Designing a minibinder for an Lrp/AsnC family regulator

How can a helix satisfy a surface that mixes greasy side chains, charged groups and exposed backbone? That is the problem posed by this site on an Lrp/AsnC family transcriptional regulator from Alphaproteobacteria. Covering nonpolar atoms is generally favorable, but polar groups cut off from water need new partners.

Target sequence: MLKDDERTLLAALQRDGRLSIQELAERVHMSASTCWRKIRALEERGVITGYAALVDPEKVGLMEAVFVHVRLEKHVRMNTERFMEVVLSRPEVQECYATTGDEDYVLKVLASDMRAYRRFLEDVLMQMPYIDHIRSNVVLRTIKRDPVIAPEIMPAAAAS

Starting binder, 86 residues: SVEALKKFIKFVMIAEIEVSEAIYVAERKIEKLRREEEEGGEDYGEEIEKLEKIKEALEEIQEGLRELIRALEPYLKKLEKKEKKQ

Predicted starting complex, target first:
């Protein structure tokens, strides 16, 4: 469970990760030393997993995003392991989830254009004979893509 | 317009992908039925024949979509050049 001051700190930090310790402390009404110590504690606990720049894929030439739904042949553990090895090795695959429903996995694939995606589909996914169903859902328009985990949806600290 | 043609070409490419996936799924189903015939002794010949015919039709559609893309792309580039000169 996160304490109220930890939630406030995470909210501020997620909105602007380039804030100096002094700027962050001022914004969340802490001393700089307290702020620094709490950030280090959140990092040590694995609540903060890292820091990275956020990049707009289209501004770097990745004009297409495709959600790919995949079903594997049943009851073969080696096929699952091979599928996951391929997915983890491919930089085009930004996300992959095992989900409920008729499909086993959903992948988010980024590509420069539809031709590049078509090559990925044929050269990577269709080369795995243990996939018995593939469906590509091409993103037509991105309506929301927000990396911030809002404190408003986090459980209250007193709920522990 | 140039923008309308770009959108149409993208739509055709998406359609080609969907057809390619349908062909792939048909191939996997045929292979599964053939394995079941060998292992279980049941006759799936009629089902396999129907799937082969569907797959053949899809392959013809796929080639048509690829031909359409090949025809439209040079036309788009010609229109883009004309628009830049104006």
């Amino acid at each position: 469970m996160l304490k109220d001051d930890e939630r406030t700190l995470l909210a501020a930090l997620q909105r602007d990760g380039r804030l100096s310790i002094q700027e962050l402390a001022e914004r969340v009404h802490m001393s700089a030393s307290t702020c620094w110590r709490k950030i280090r504690a959140l990092e040590e606990r694995g609540v903060i997993t890292g820091y990275a720049a956020l990049v707009d894929p289209e501004k770097v030439g990745l004009m297409e995003a495709v959600f790919v739904h995949v079903r594997l042949e049943k009851h073969v553990r080696m096929n699952t392991e091979r599928f996951m090895e391929v997915v983890l090795s491919r930089p085009e695959v930004q996300e992959c989830y095992a989900t409920t429903g008729d499909e086993d996995y959903v992948l988010k694939v980024l590509a420069s254009d539809m031709r590049a995606y078509r090559r990925f589909l044929e050269d990577v996914l269709m080369q795995m004979p243990y996939i018995d169903h593939i469906r590509s859902n091409v993103v037509l328009r991105t309506i929301k893509r927000d990396p911030v985990i809002a404190p408003e949806i986090m459980p209250a600290a007193a709920a522990s | 317009s140039v923008e309308a043609l770009k959108k149409f070409i993208k739509f055709v490419m998406i359609a080609e992908i969907e057809v390619s996936e349908a062909i792939y799924v048909a191939e996997r189903k045929i292979e599964k039925l053939r394995r079941e015939e060998e292992e279980g002794g049941e006759d799936y010949g009629e089902e396999i024949e129907k799937l082969e015919k569907i797959k053949e039709a899809l392959e013809e559609i796929q080639e048509g979509l690829r031909e359409l893309i090949r025809a439209l792309e040079p036309y788009l580039k010609k229109l883009e050049k004309k628009e830049k000169k104006q």

The binder's first helix makes most of the contacts, crossing the target's helical residues M114, R118 and L121, the strand around I134 and the loop around P129. Each mutant is made from, and compared with, the parent sequence, meaning the best design so far. All structures and effects described here are computed, not measured.

What happens with M13Q/E21I? In the binder's first helix, M13 rests against target M114 and R115. Binder E21 lies against target L121, I134, R135 and S136, hydrogen bonding to both the backbone and side chain of S136.

Prediction: The mutant underperforms severely in silico, and no reliable bound arrangement emerges. Losing the S136 bonds without replacement may contribute, but the two changes cannot be separated.

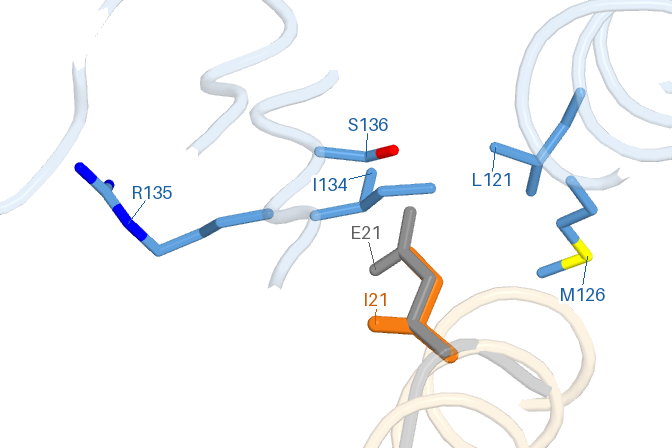
Binder change E21I, with the old side chain gray, the new one orange, and target residues including L121, I134 and S136 blue. Only one of the repeated predictions is pictured each time, with dashes for its possible hydrogen bonds; the text goes by what most predictions agree on, which may be fewer bonds.

What if E21Y alone puts an aromatic ring where the glutamate bonds to target S136?

Prediction: Predicted affinity falls sharply. The binder cannot be placed with confidence, so the new contacts are unknown. Tyrosine is probably unable to reproduce the carboxylate's bonds to the strand.

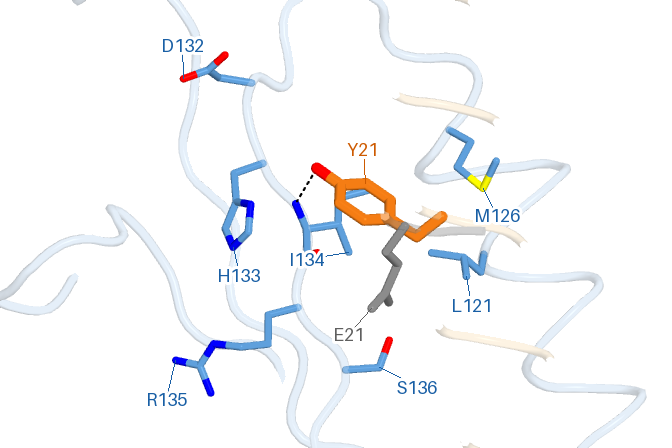
E21Y beside target L121, I134, R135 and S136.

How does E16D/Y24H fare? Binder E16 touches target R118 and forms a salt bridge with it. Binder Y24 nestles against target M126, I131 and I134 and hydrogen bonds to the backbone of M128 and I131.

Prediction: Predicted affinity is about the same, and neither change is kept. D16 retains the salt bridge but sits near the negative target E122, while H24 keeps the ring's packing without the backbone bonds. Binder S20 switches from target R118 to E122, binder R66 also pairs with E122, and some packing on target L121 and H133 is lost. Gains and losses may cancel.

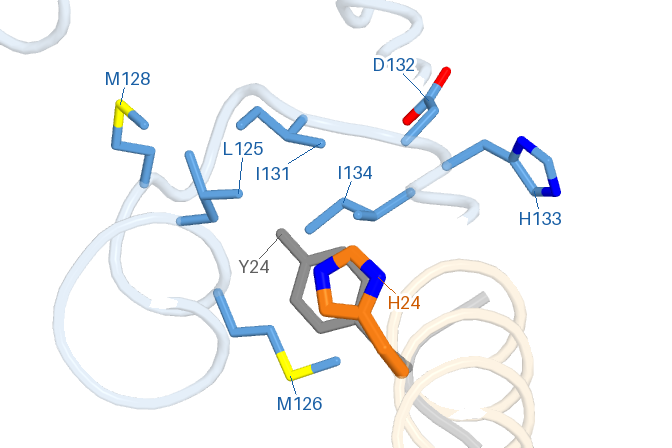
Y24H among target M126, M128, I131 and I134.

What about M13S/E21L, which shrinks the side chain against target M114 and R115 and puts leucine opposite target S136?

Prediction: This pair is expected to hurt badly, and it yields no dependable model of the complex. Reduced packing, missing hydrogen bonds to the strand, or both could be responsible.

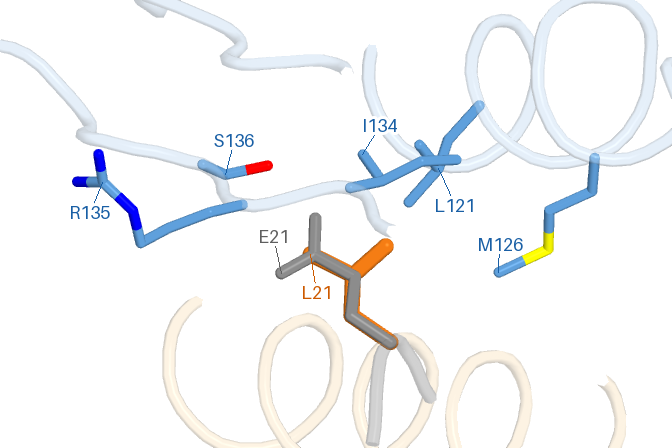
E21L facing target L121, I134 and S136.

What does E21A do, trimming the glutamate that spans target L121 and the strand to a methyl group?

Prediction: It is predicted to impair binding greatly. A21 only grazes target M126 and I134, and binder Y24 loses its bond to the target I131 backbone. Alanine is unlikely to clash, so the cost probably comes from the packing and hydrogen bonds removed.

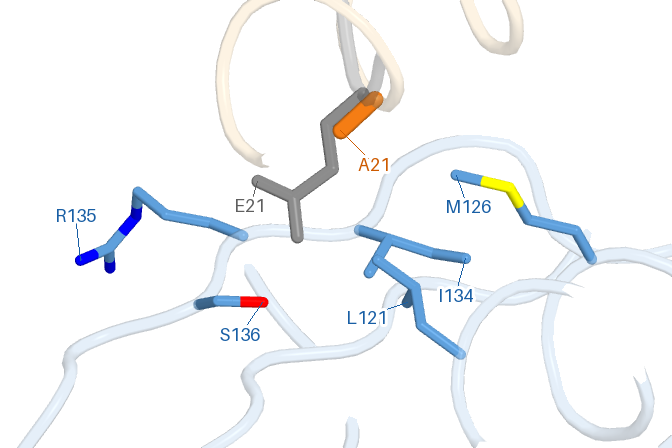
E21A near target M126, I134 and S136.

And E21D, which offers target S136 the same charge as the glutamate on a shorter side chain?

Prediction: Predicted affinity decreases, though less than with alanine. D21 keeps the S136 bonds and touches target I134, but no longer packs against L121, R135 or S136. Binder I17 picks up L121, and binder S20 releases target R118. Glutamate's extra carbon seems to let it pack and bond at once.

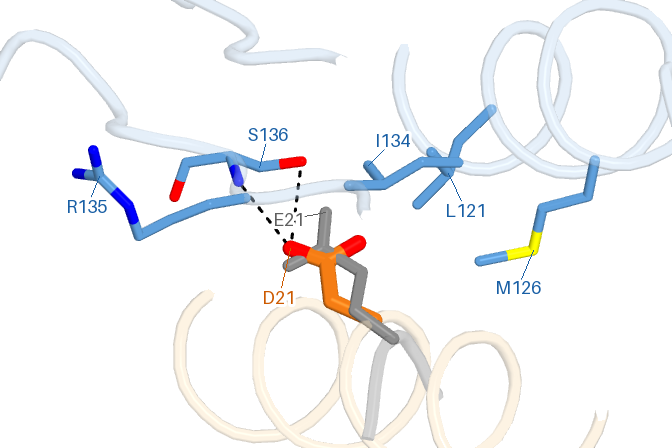
E21D with target L121, I134, R135 and S136.

What follows from E16H/R35K? Both positions lie in the binder's first helix and form salt bridges, E16 with target R118 and R35 with target E73.

Prediction: The mutant underperforms in silico. H16 only brushes target R118 and E122, K35 has no lasting partner, and binder I17 and S20 lose hold of R118. A new bridge from binder K32 to target D132 apparently cannot compensate, although the share of each change is unknown.

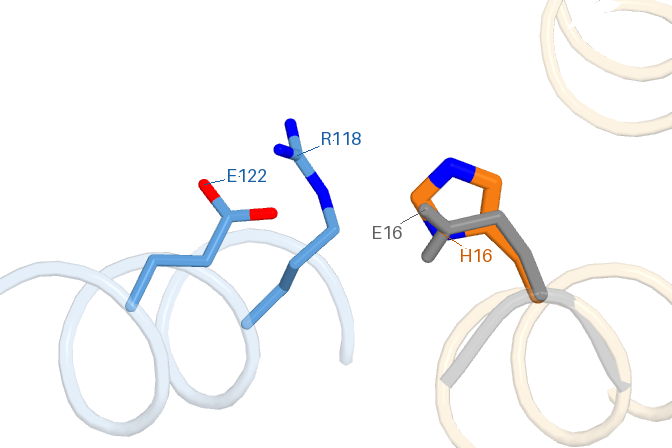
E16H next to target R118 and E122.

What is the effect of E21K, which places a positive side chain where the glutamate touches target L121, I134 and R135 and bonds to S136?

Prediction: Lysine is predicted to impair binding severely, and the modelled complex is too uncertain to read contacts from. Its charged amine cannot accept hydrogen bonds as a carboxylate does, and target R135 may repel it.

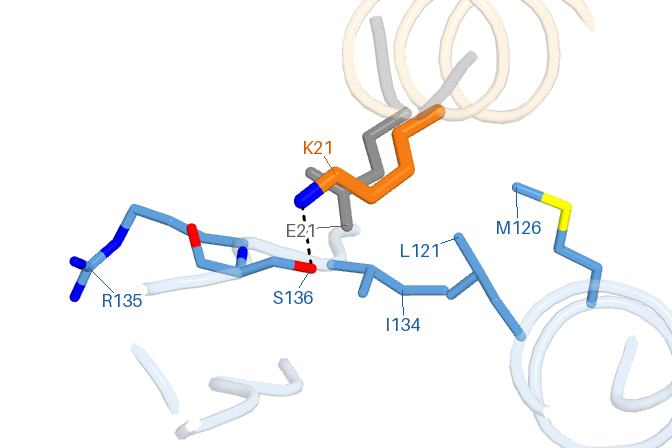
E21K alongside target L121, I134, R135 and S136.

How does the charge reversal R28E play out? Binder R28 leans on target P129 and hydrogen bonds to its backbone.

Prediction: The reversal is expected to hurt. E28 touches target D132 and lies close to target E73. It cannot donate a hydrogen bond to a backbone carbonyl, and these acidic neighbors probably repel it.

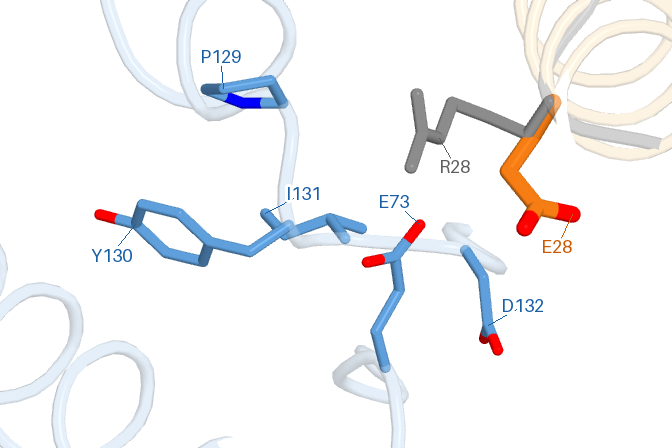
R28E near target E73, P129 and D132.

What comes of E21I/V25N, replacing both the glutamate bonded to target S136 and, one helical turn along, the valine resting on target H133?

Prediction: Predicted affinity holds roughly steady, and the parent sequence stays. I21 packs against target L121 and I134, N25 hydrogen bonds to H133 and the I134 backbone, and binder I14 gains contact with target M114. The asparagine plausibly supplies a polar attachment to the strand in place of the one lost at S136.

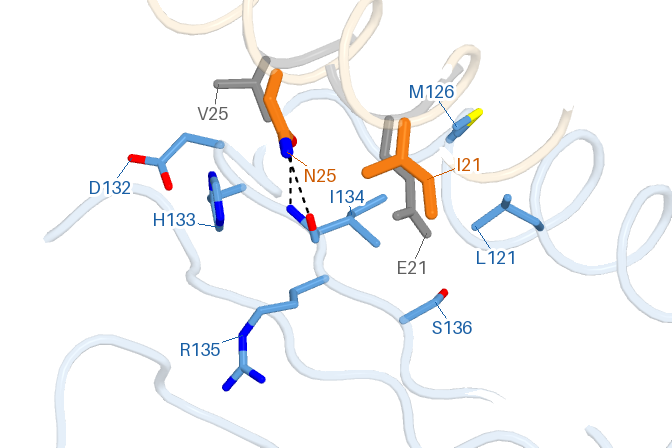
E21I/V25N opposite target L121, H133, I134 and S136.

What happens with E73D? This glutamate, in the binder's second helix, forms a salt bridge with target R115.

Prediction: It is expected neither to help nor to hurt, and it is not carried forward. D73 still pairs with R115, which suggests that charge matters more than side chain length here.

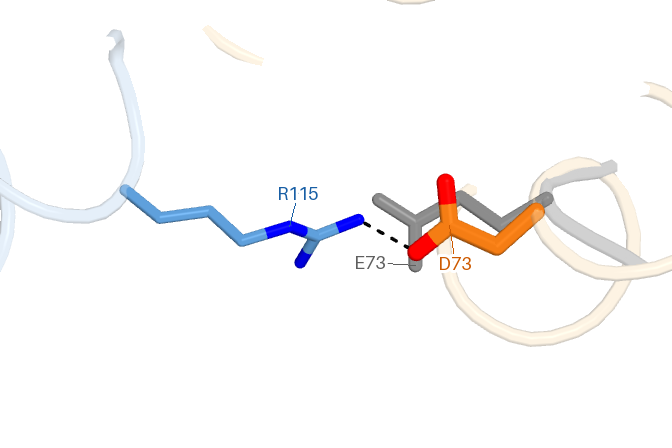
Binder change E73D beside target R115.

How does Y24M/R28L fare? Binder Y24 sits against target M126, I131 and I134, binder R28 lies on target P129, and both hydrogen bond to the backbone of the target loop.

Prediction: Predicted affinity falls. M24 touches M126 and I131 but no longer I134, and L28 rests on target D132. Neither bonds to the loop. The cost may lie in the lost ring packing, the lost hydrogen bonds or both, and it cannot be assigned to one change.

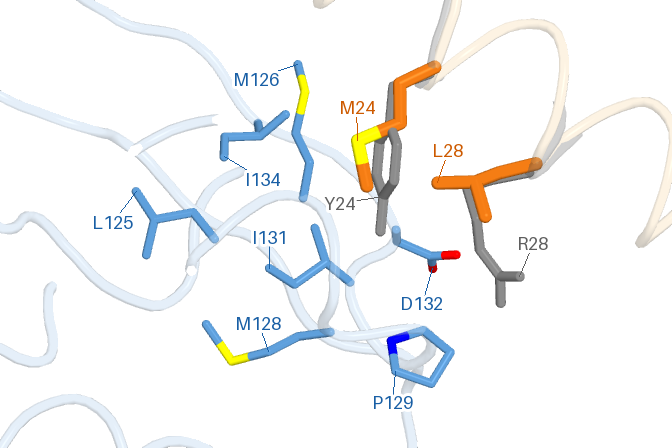
Y24M/R28L with target M126, P129, I131, D132 and I134.

What about E16R/E21D? The first change reverses the charge paired with target R118, and the second shortens the side chain that reaches target L121 and S136.

Prediction: The combination underperforms in silico. R16 lies against R118, bringing two positive charges together. D21 keeps the S136 bonds and touches target I134 and R135, but not L121. Binder I17 gains target M114 and L121, while binder S20 lets go of R118. Because E21D is expected to hurt by itself, any added cost of the arginine is unclear.

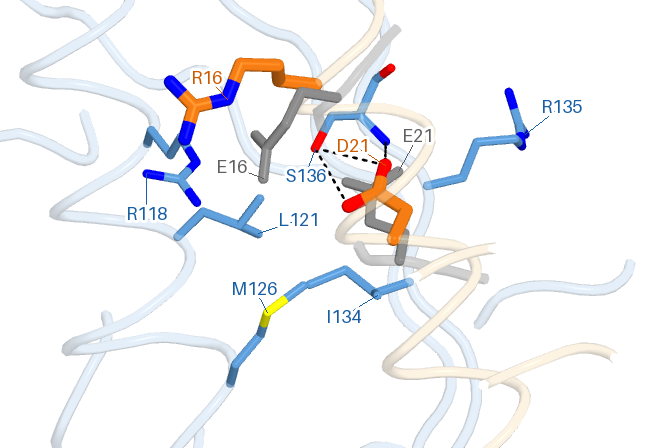
E16R/E21D near target R118, L121, I134 and S136.

What does Y24F do? It removes the hydroxyl from the tyrosine that bonds to the backbone of target M128 and I131 and lies against M126, I131 and I134.

Prediction: This change is predicted to improve binding, and the mutant becomes the parent sequence. F24 keeps the same nonpolar neighbors, while binder R28 gains hydrogen bonds to the backbone of target M126 and M128. The ring seems to be the useful part of the tyrosine, and removing the hydroxyl may let the arginine engage the loop more fully.

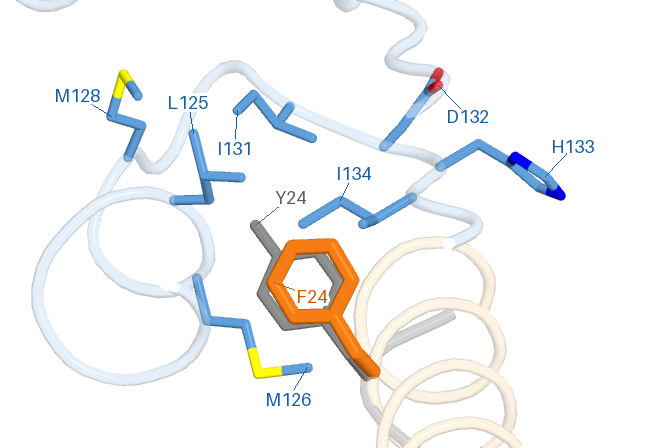
Y24F among target M126, M128, I131 and I134.

With F24 in place, what follows from S20A/V25N? Binder S20 hydrogen bonds to target R118, and binder V25 touches target H133.

Prediction: Predicted affinity rises, and both changes join the parent sequence. A20 makes only glancing contact with target R118 and M126. N25 stays against H133 and adds hydrogen bonds to it and to the target I134 backbone, while binder F11 loses contact with target L140. The new bonds to the strand may explain the gain, and alanine's preference for helices may contribute, but neither change is tested alone.

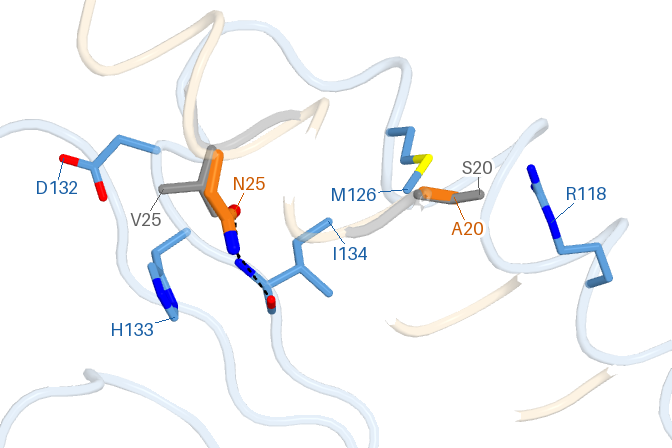
S20A/V25N facing target R118, M126, H133 and I134.

What if I17G removes the side chain that lies against target Y117 and R118 from the middle of the binder's first helix?

Prediction: Glycine is expected to hurt. G17 scarcely reaches target R118 and L121, and target M114 trades contact with binder K10 for binder I14. The change probably leaves a gap against the target helix, and glycine's flexibility may also destabilize the binder's own helix.

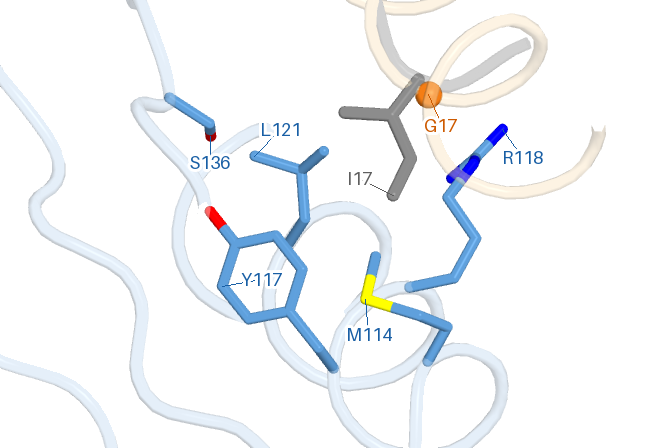
I17G next to target M114, Y117, R118 and L121.

How does E21I behave in a parent sequence carrying A20, F24 and N25? The glutamate still touches target L121, I134 and R135 and hydrogen bonds to S136.

Prediction: Predicted affinity is essentially unchanged, so the glutamate stays. I21 rests on L121 and I134 without bonding to S136, and binder I14 picks up target M114. Isoleucine is thus tolerated in both mutants that contain N25, unlike in M13Q/E21I. This fits the idea that asparagine provides an alternative hold on the strand, although M13Q clouds the comparison.

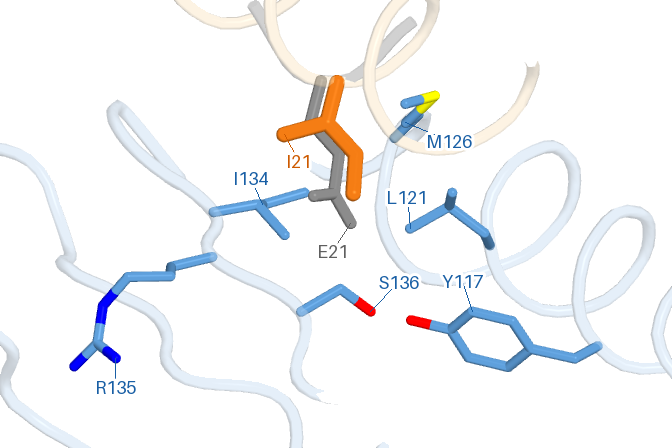
E21I with target Y117, L121, I134 and S136.

Which design is best overall? It is the starting binder with S20A/Y24F/V25N, which far outperforms the start in silico and has a confidently predicted interface.

Final sequence: SVEALKKFIKFVMIAEIEVAEAIFNAERKIEKLRREEEEGGEDYGEEIEKLEKIKEALEEIQEGLRELIRALEPYLKKLEKKEKKQ

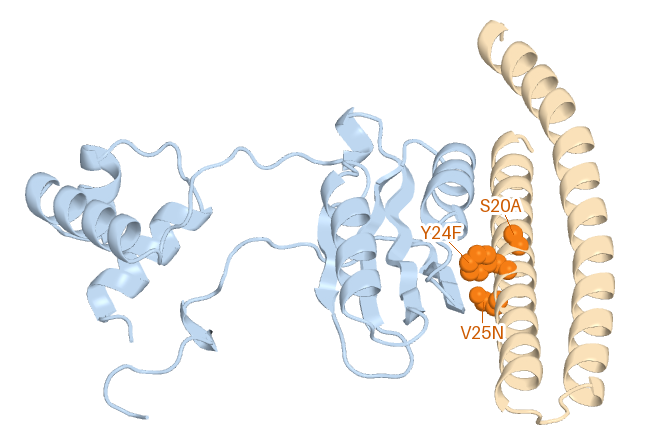
The whole final complex, with the target pale blue, the binder pale orange and the side chains changed by S20A/Y24F/V25N as orange spheres.

What does this target want from a binder? Above all, the predictions favor hydrogen bonds to the target strand from H133 to S136, combined with packing against target L121 and I134. Glutamate at binder position 21 supplies both, and asparagine at 25, favored together with alanine at 20, adds a second polar attachment. Without that asparagine, every mutant that replaces E21 underperforms in silico, those with aspartate least severely. With it, isoleucine serves about as well as glutamate.

Along the rest of the first helix, the predictions favor an aromatic ring at position 24, phenylalanine being the best of those tried, against target M126, I131 and I134. They also favor arginine at 28 to donate hydrogen bonds to the loop backbone, and a substantial nonpolar side chain such as isoleucine at 17 against target Y117 and R118. The best design keeps acids at binder positions 16 and 73 opposite target R118 and R115, where aspartate also appears acceptable, and binder K10 and R35 opposite target E64 and E73.

The predictions argue against alanine, tyrosine or lysine at binder position 21, glutamate at 28 and glycine at 17. They also disfavor giving up the ring at 24 together with the arginine at 28, or the salt bridges at 16 and 35 together.